The starting design was a 77-residue helical minibinder set against a SinI family restriction endonuclease from Pseudomonadota, possibly just one domain of that enzyme. All structures and effects described here came from computer prediction, not measurement.

Target sequence: MYDSKFNTLLQFLQDNPDRLSSRSKKLHLNSVEGVDALHECYLKARDQKLVLSKPTTIPDEAVSVILQQCCNFSNIQTEKIKVEHQLSMSAENLVGALLERYIAQVLEPHEWVWCAGDFIRAIDFIKYNKTKQLWEAVQVKNRDNTENSSSSAIRHGTTIEKWFRTYSKPSQRRASNTNWENFPEQEFRDQLSEEGFLTFIRNYLSS

Starting binder sequence: SKREELMSILSDIQSAFQETMSNPSLTNDEKIDAIEDLMDKIQNVINDNDDFEDEEIKYQFKSAWHFFDIIIRWLEQ

Modelled complex:
Amino acid sequence: MYDSKFNTLLQFLQDNPDRLSSRSKKLHLNSVEGVDALHECYLKARDQKLVLSKPTTIPDEAVSVILQQCCNFSNIQTEKIKVEHQLSMSAENLVGALLERYIAQVLEPHEWVWCAGDFIRAIDFIKYNKTKQLWEAVQVKNRDNTENSSSSAIRHGTTIEKWFRTYSKPSQRRASNTNWENFPEQEFRDQLSEEGFLTFIRNYLSS
Amino acid sequence: SKREELMSILSDIQSAFQETMSNPSLTNDEKIDAIEDLMDKIQNVINDNDDFEDEEIKYQFKSAWHFFDIIIRWLEQ
């Protein structure tokens, strides 16, 4: 017997089978073995203690050569740049993962489900709207360079509301480089803030 | 293929970066402006292709974005 949040994700996939991620498509959702495998991914993602990890990928050495040959950086500067780059990549990945957990703690008490386990493609939060008889879906990104919100339709009238936390460039038209006031679900906008997120990060990493 | 198209776009962005950095007629501020435009192109590609499930190519675009951001900070010094 699976918990109600995981069963909600399964129901969503039954209604929207094209949202199963490509790496999970080899799992057969009509078999116990396939569903158990997704449930393990779900539980591992929910139970994982996030930490800043060492980079697991190899830096692009072609960019390093360009730095030395075309930009006149010294060997010492190039090594500092490579370390800064690896740390920046690791920190961005951690921030994105923490952003989902911050938003989940606000949304999940209110019938929303965090799509933990990375088996639902390009959607982070879902809720079934019983009145409209259709799914509501939100995709969260840490950064975007557009000032316009966007949405995309999926089957059965469900739309994906796309939202991002930070703008990639500053603008004189904005008082802040963050975008919490435009969170798609208006009822949560006074519970979600940059200060709240930074406080969440501090508390999460010190526990 | 989509991957080949994206790899071509990334290659063009990297070539433009190299041309910018090696241009003796540009001030650091002009180099920064040009690199910020390249970072915009990268972010547009990432956002326009969030459904494309090739994690290696997505990593390469993110890697370039973070690298250019670091270069800008070094140019500001």

The binder's helix 3 lay along a helical stretch of the target, with Phe67, Ile70, Ile71 and Trp74 gathered around target Ile81, and Tyr59, Ser63 and His66 near target Met89. Helix 2 made polar contacts around target Arg143 to Asn145, and the following loop offered acidic side chains to target Arg19, Arg121 and Lys162. Helix 1 touched target Cys70 and Cys71.

## Design 1: Trp74 to His

With Trp74 changed to His in helix 3, the binder was predicted to perform on a par with the starting design. Trp had rested against target Phe73, Gln77, Lys80, Ile81 and Glu84 and hydrogen-bonded to Glu84. His kept that bond and the packing on Phe73, Lys80 and Ile81, so a smaller ring with a donor nitrogen apparently sufficed. Elsewhere, small gains and losses included the hydrogen bond from binder His66 to target Ser88 dropping out. Trp stayed.

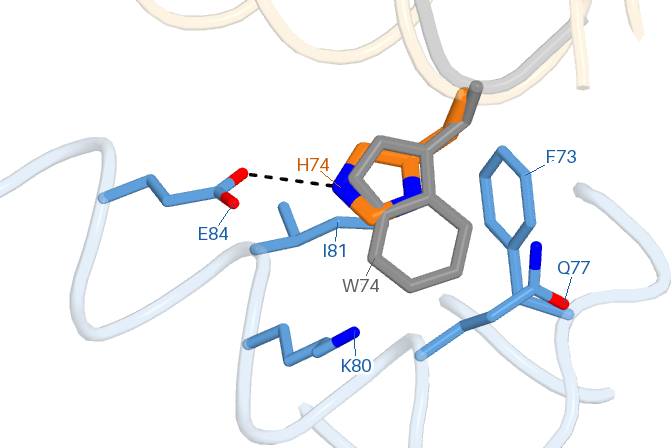
Trp74 to His beside target Phe73, Gln77, Lys80, Ile81 and Glu84, with the old side chain gray, the new one orange and target residues blue. Each close-up shows one of several predicted models, with close polar atoms joined by dashes; some don't hold up in repeat predictions, and the text doesn't count them.

## Design 2: Ile70 to Asn

Mutating Ile70 to Asn greatly destabilized the modelled complex. This helix 3 Ile had packed against target Ile81, Glu84 and His85, whereas Asn touched only Glu84, and binder His66 lost its bond to target Ser88. A polar amide was probably a poor substitute for hydrocarbon next to Ile81, and the mutation was dropped.

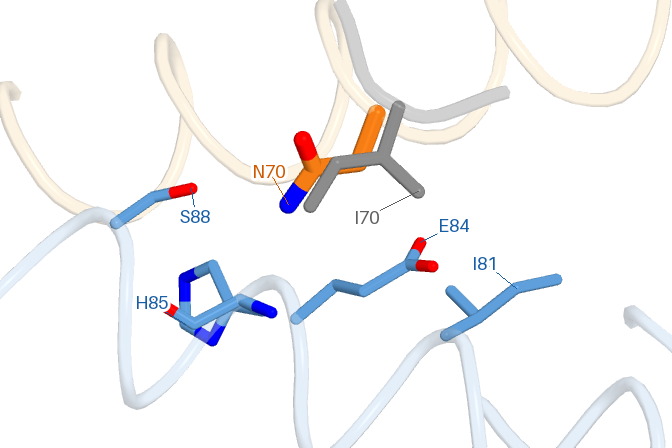
Ile70 to Asn, with target Ile81, Glu84, His85 and Ser88.

## Design 3: Gln18 to His

For the Gln18 to His variant, predicted binding was essentially unchanged. Both side chains leaned from helix 1 onto target Cys70, a simple contact that seemed to suit an amide or a ring equally. The working design kept Gln.

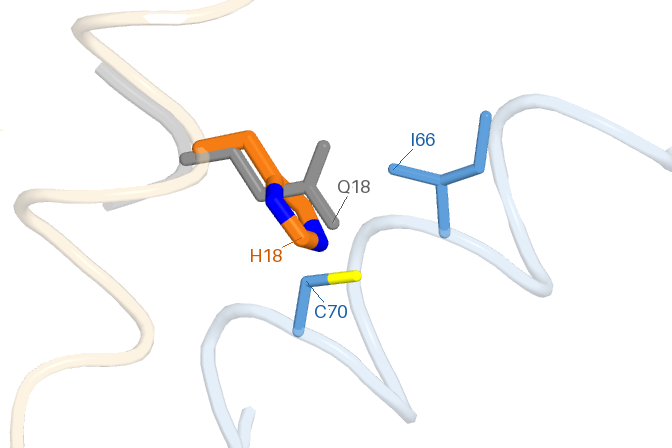
Gln18 to His near target Ile66 and Cys70.

## Design 4: Tyr59 to Arg

The Tyr59 to Arg form was computed to do about as well as the working design. In helix 3, Tyr had hydrogen-bonded to target Thr57 and lain against both Thr57 and Met89, while Arg only grazed Met89. Those contacts evidently counted for less than their appearance suggested. Tyr was retained.

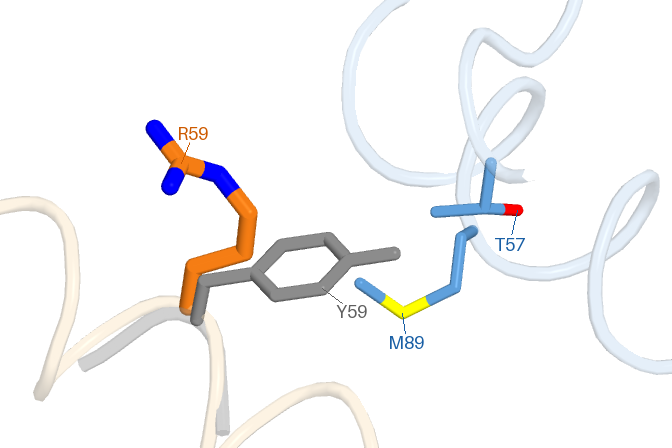
Tyr59 to Arg alongside target Thr57 and Met89.

## Design 5: Ile70 to Tyr

Changing Ile70 to Tyr was predicted to destabilize the complex severely. No reliable binding arrangement emerged, so there were no new contacts to compare with those of Ile. The large ring may not have fitted against target Ile81, Glu84 and His85. It was discarded.

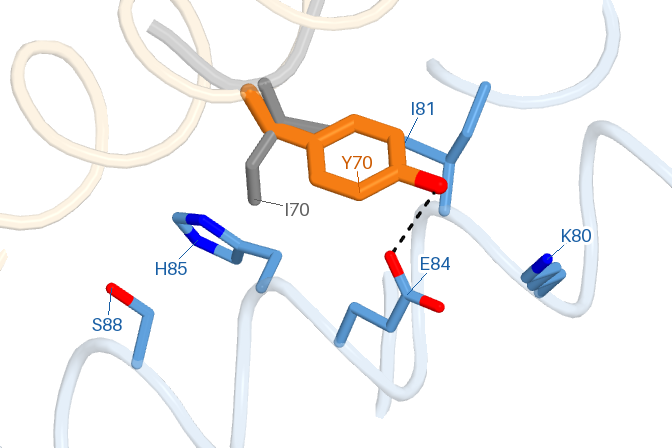
Ile70 to Tyr, with target Lys80, Ile81, Glu84, His85 and Ser88.

## Design 6: Ile70 to Val

With Ile70 mutated to Val, predicted binding improved. Val stayed on target Ile81 and Glu84 but no longer reached His85, and binder Phe67 came off Ile81. Lost contacts alone could not explain a gain. One reading is that the site was tight, and Val kept the branched hydrocarbon character of Ile with one carbon less to accommodate. This became the working design.

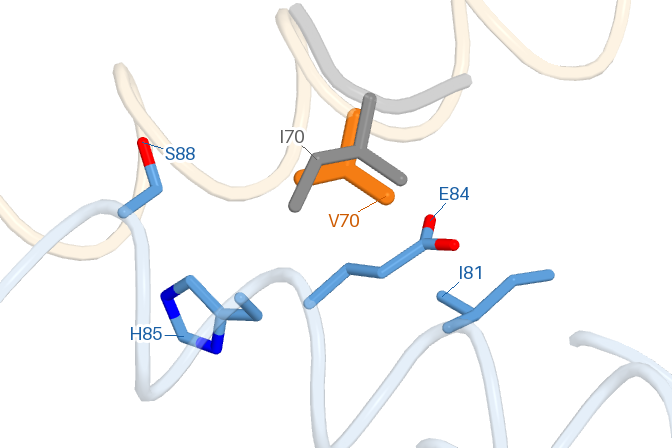
Ile70 to Val facing target Ile81, Glu84, His85 and Ser88.

## Design 7: His66 to Trp

The His66 to Trp form performed worse in prediction than the Val70 working design. From helix 3, His had hydrogen-bonded to target Ser88 and Glu92 while packing against both and Met89. Trp preserved the packing and the Glu92 bond but lost the Ser88 bond, and binder Asp51 lost its salt bridge to target Arg19. Since the Ser88 bond had vanished harmlessly in design 1, the bulk of Trp may have been the greater problem. His stayed.

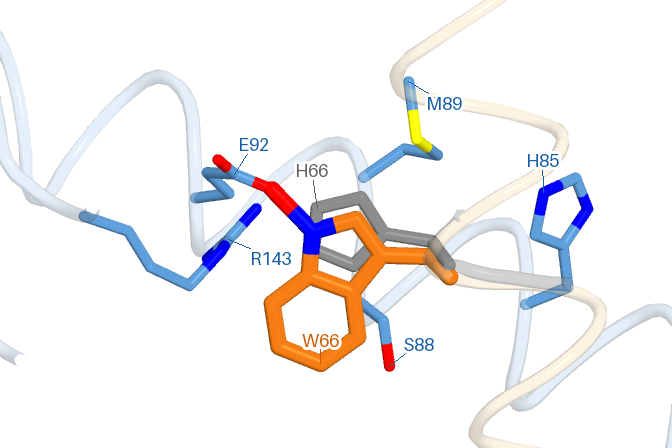
His66 to Trp among target His85, Ser88, Met89, Glu92 and Arg143.

## Design 8: His66 to Met

Replacing His66 with Met destabilized the predicted complex. Met still touched target Ser88 and Met89 but bonded to neither Ser88 nor Glu92. Binder Phe67 regained target Ile81, while helix 2 lost hydrogen bonds from Asp40 to target Asn145 and from Gln43 to target Arg143. Together with Trp, this suggested that the site preferred a compact ring able to hydrogen-bond. Met was not kept.

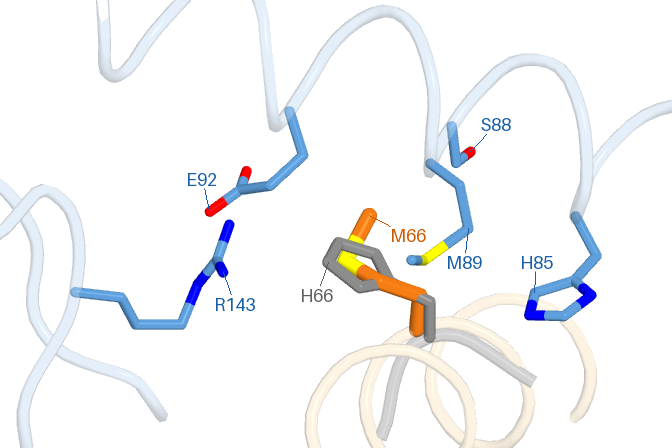
His66 to Met, with target His85, Ser88, Met89, Glu92 and Arg143.

## Design 9: Trp74 to His with Val70

When Trp74 to His was tried on the Val70 background, predicted binding again held steady. His kept the hydrogen bond to target Glu84 and touched Phe73, Ile81 and this time Gln77 instead of Lys80. Binder Phe67 also returned to target Ile81. The contacts common to both His models and Trp, with Phe73, Ile81 and Glu84, may have been the useful ones. Trp remained.

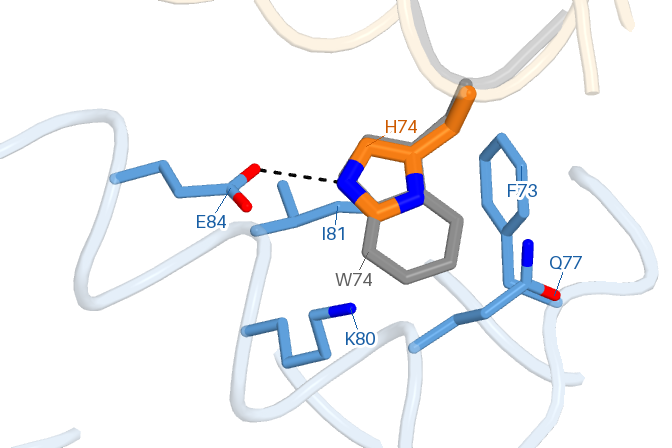
Trp74 to His on the Val70 background, with target Phe73, Gln77, Lys80, Ile81 and Glu84.

## Design 10: Phe67 to Leu

The Phe67 to Leu form was predicted to outperform the working design. The helix 3 Phe had contacted target Val63, Leu67 and His85, and the new Leu kept only His85. The contacts did not account for the improvement, though a smaller hydrophobic side chain might have let the helix settle more comfortably. Leu67 joined Val70 in the working design.

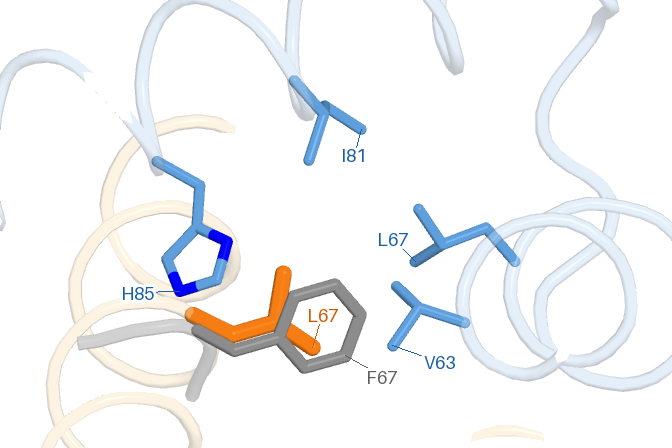
Binder Phe67 to Leu near target Val63, Leu67, Ile81 and His85.

## Design 11: Asp51 to Glu

Mutating Asp51 to Glu left the modelled complex about as stable as before. Both acids formed salt bridges from the loop to target Arg19 and Arg121, whose flexible side chains could presumably absorb the extra length. Binder Ser22 gained a backbone hydrogen bond with target Cys70, while binder Gln43 lost one to the backbone of target Arg143. Asp was kept.

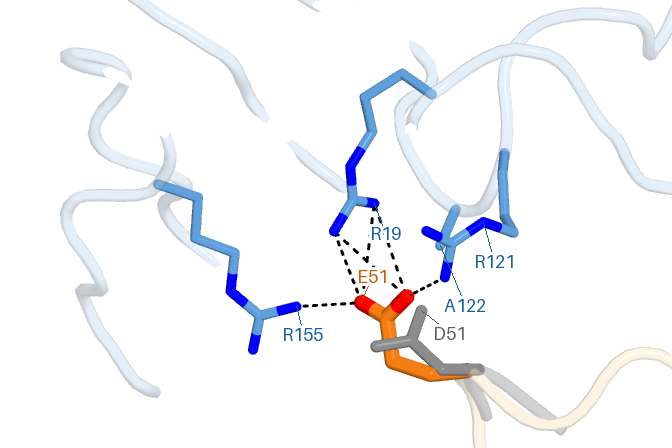
Asp51 to Glu, with target Arg19, Arg121, Ala122 and Arg155.

## Design 12: Asn44 to Ser

For Asn44 to Ser, binding was expected to remain much the same. The Ser hydroxyl took over the hydrogen bond from helix 2 to target Asn145, so either small polar group appeared adequate. The working design retained Asn.

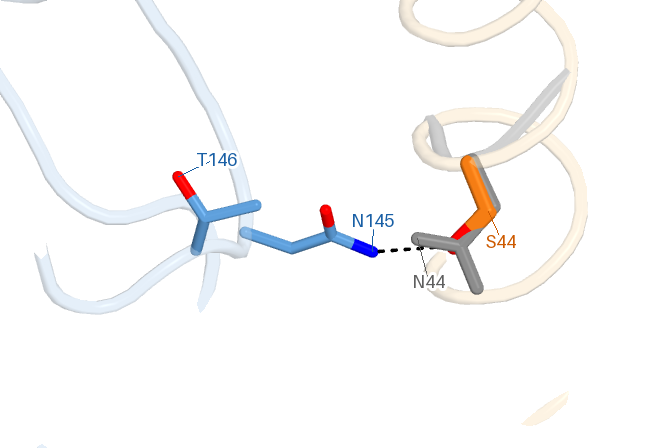
Asn44 to Ser beside target Asn145 and Thr146.

## Design 13: Val70 to Arg

The Val70 to Arg form fared far worse in prediction than the working design. Arg touched target Glu84 and His85 but left Ile81, and made no salt bridge with Glu84 despite its charge. Its neighbours suffered too: binder Leu67 lost target His85, Ile71 lost target Ile81, and Trp74 lost its hydrogen bond to target Glu84. A long, charged side chain seemed to disrupt the whole patch, so Val stayed.

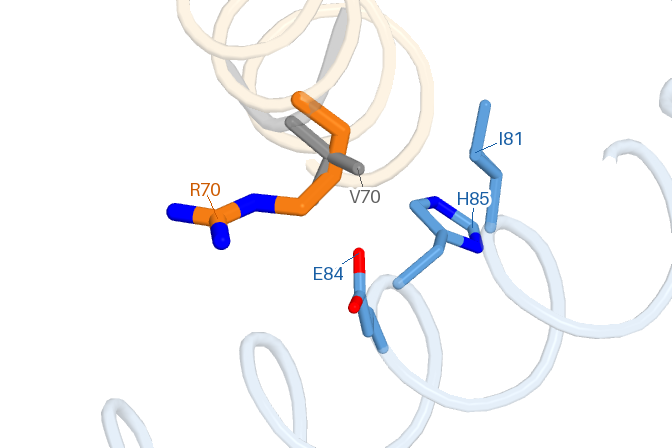
Val70 to Arg against target Ile81, Glu84 and His85.

## Design 14: Glu19 to Lys

Changing Glu19 to Lys made no real difference to the computed stability of the complex. Neither side chain at this helix 1 position had a lasting contact with the target, which probably explained why reversing the charge was tolerated. The mutation was not carried forward.

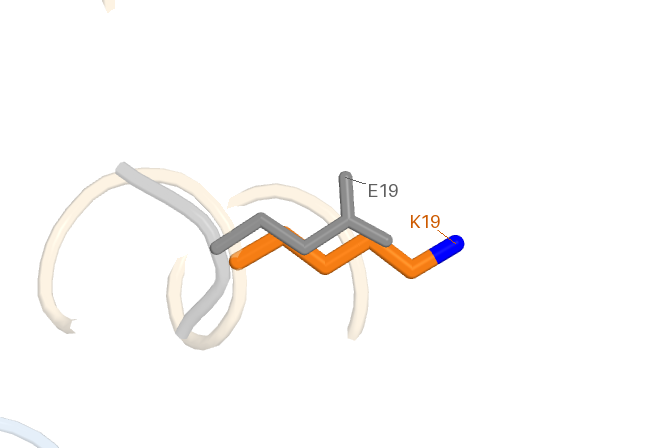
Binder Glu19 to Lys, with no target residue close enough to draw.

## Design 15: Ser63 to Thr

With Ser63 mutated to Thr, predicted binding deteriorated. Ser in helix 3 had hydrogen-bonded to target His85 through both backbone and side chain, and had touched Met89. Thr retained only the backbone bond. Its added methyl group may have kept the hydroxyl from turning toward His85. Ser was kept.

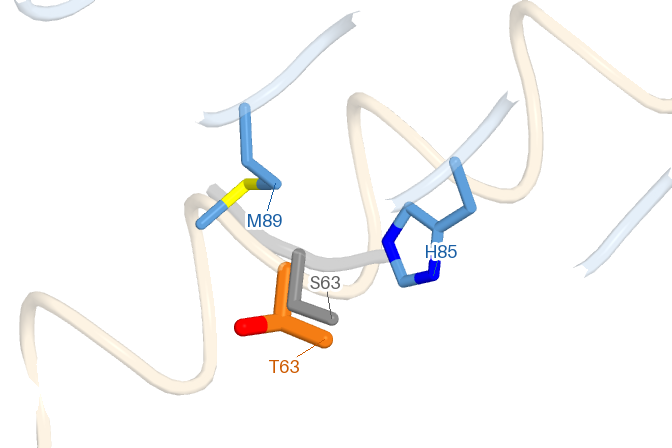
Ser63 to Thr next to target His85 and Met89.

## Design 16: Ile71 to Leu

The Ile71 to Leu form was predicted to match the working design. Either isomer reached from helix 3 to target Leu67, Phe73 and Ile81, suggesting that this hydrophobic patch was indifferent to where the side chain branched. Ile remained.

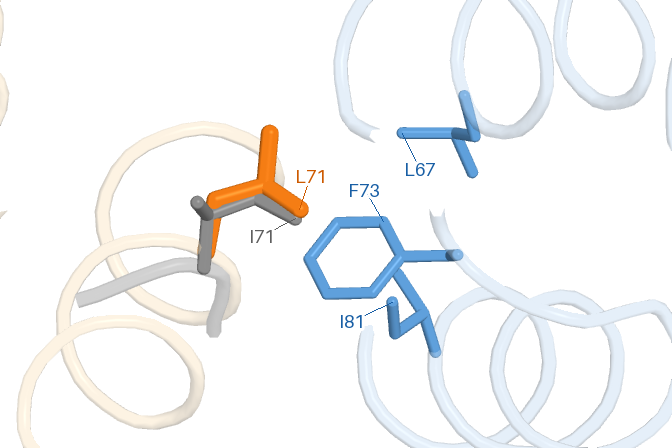
Ile71 to Leu against target Leu67, Phe73 and Ile81.

## The final design and what the target favors

The best overall was design 10, which carried Ile70 to Val and Phe67 to Leu. It was predicted to bind far better than the starting design, with a confidently modelled interface.

Final binder sequence: SKREELMSILSDIQSAFQETMSNPSLTNDEKIDAIEDLMDKIQNVINDNDDFEDEEIKYQFKSAWHLFDVIIRWLEQ

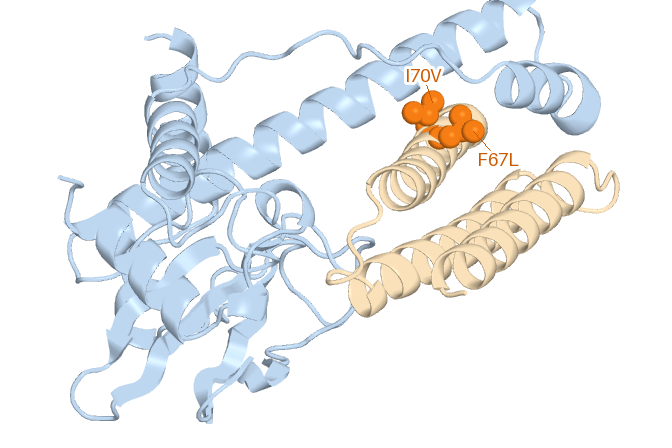
The final complex, with the target pale blue, the binder pale orange and the mutated side chains Leu67 and Val70 as orange spheres.

The predictions favored modest hydrophobic side chains where helix 3 met target Ile81 and His85. Binder position 70 was the most sensitive tested: Val beat Ile, while polar Asn, bulky Tyr and charged Arg were all heavily penalized. Leu beat Phe at 67, and either Ile or Leu served at 71. Both gains came from smaller side chains that touched less of the target, so good fit appeared to matter more than added contact.

Nearby, the models preferred Ser over Thr at binder position 63, facing target His85, and His over Trp or Met at 66, facing target Ser88 and Glu92. Position 74 accepted either Trp or His, each bonding to target Glu84. Position 51 accepted either acid against the target's arginines, 44 took Asn or Ser, and 18, 19 and 59 tolerated the substitutions tried. The polar contacts of binder Asp40, Gln43, Asn47, Asp50 and Glu53 persisted in the final model, but mutation never tested their importance. Overall, the predictions favored keeping that polar network, retaining Ser63 and His66, and avoiding extra bulk at 67 and bulk, polarity or charge at 70.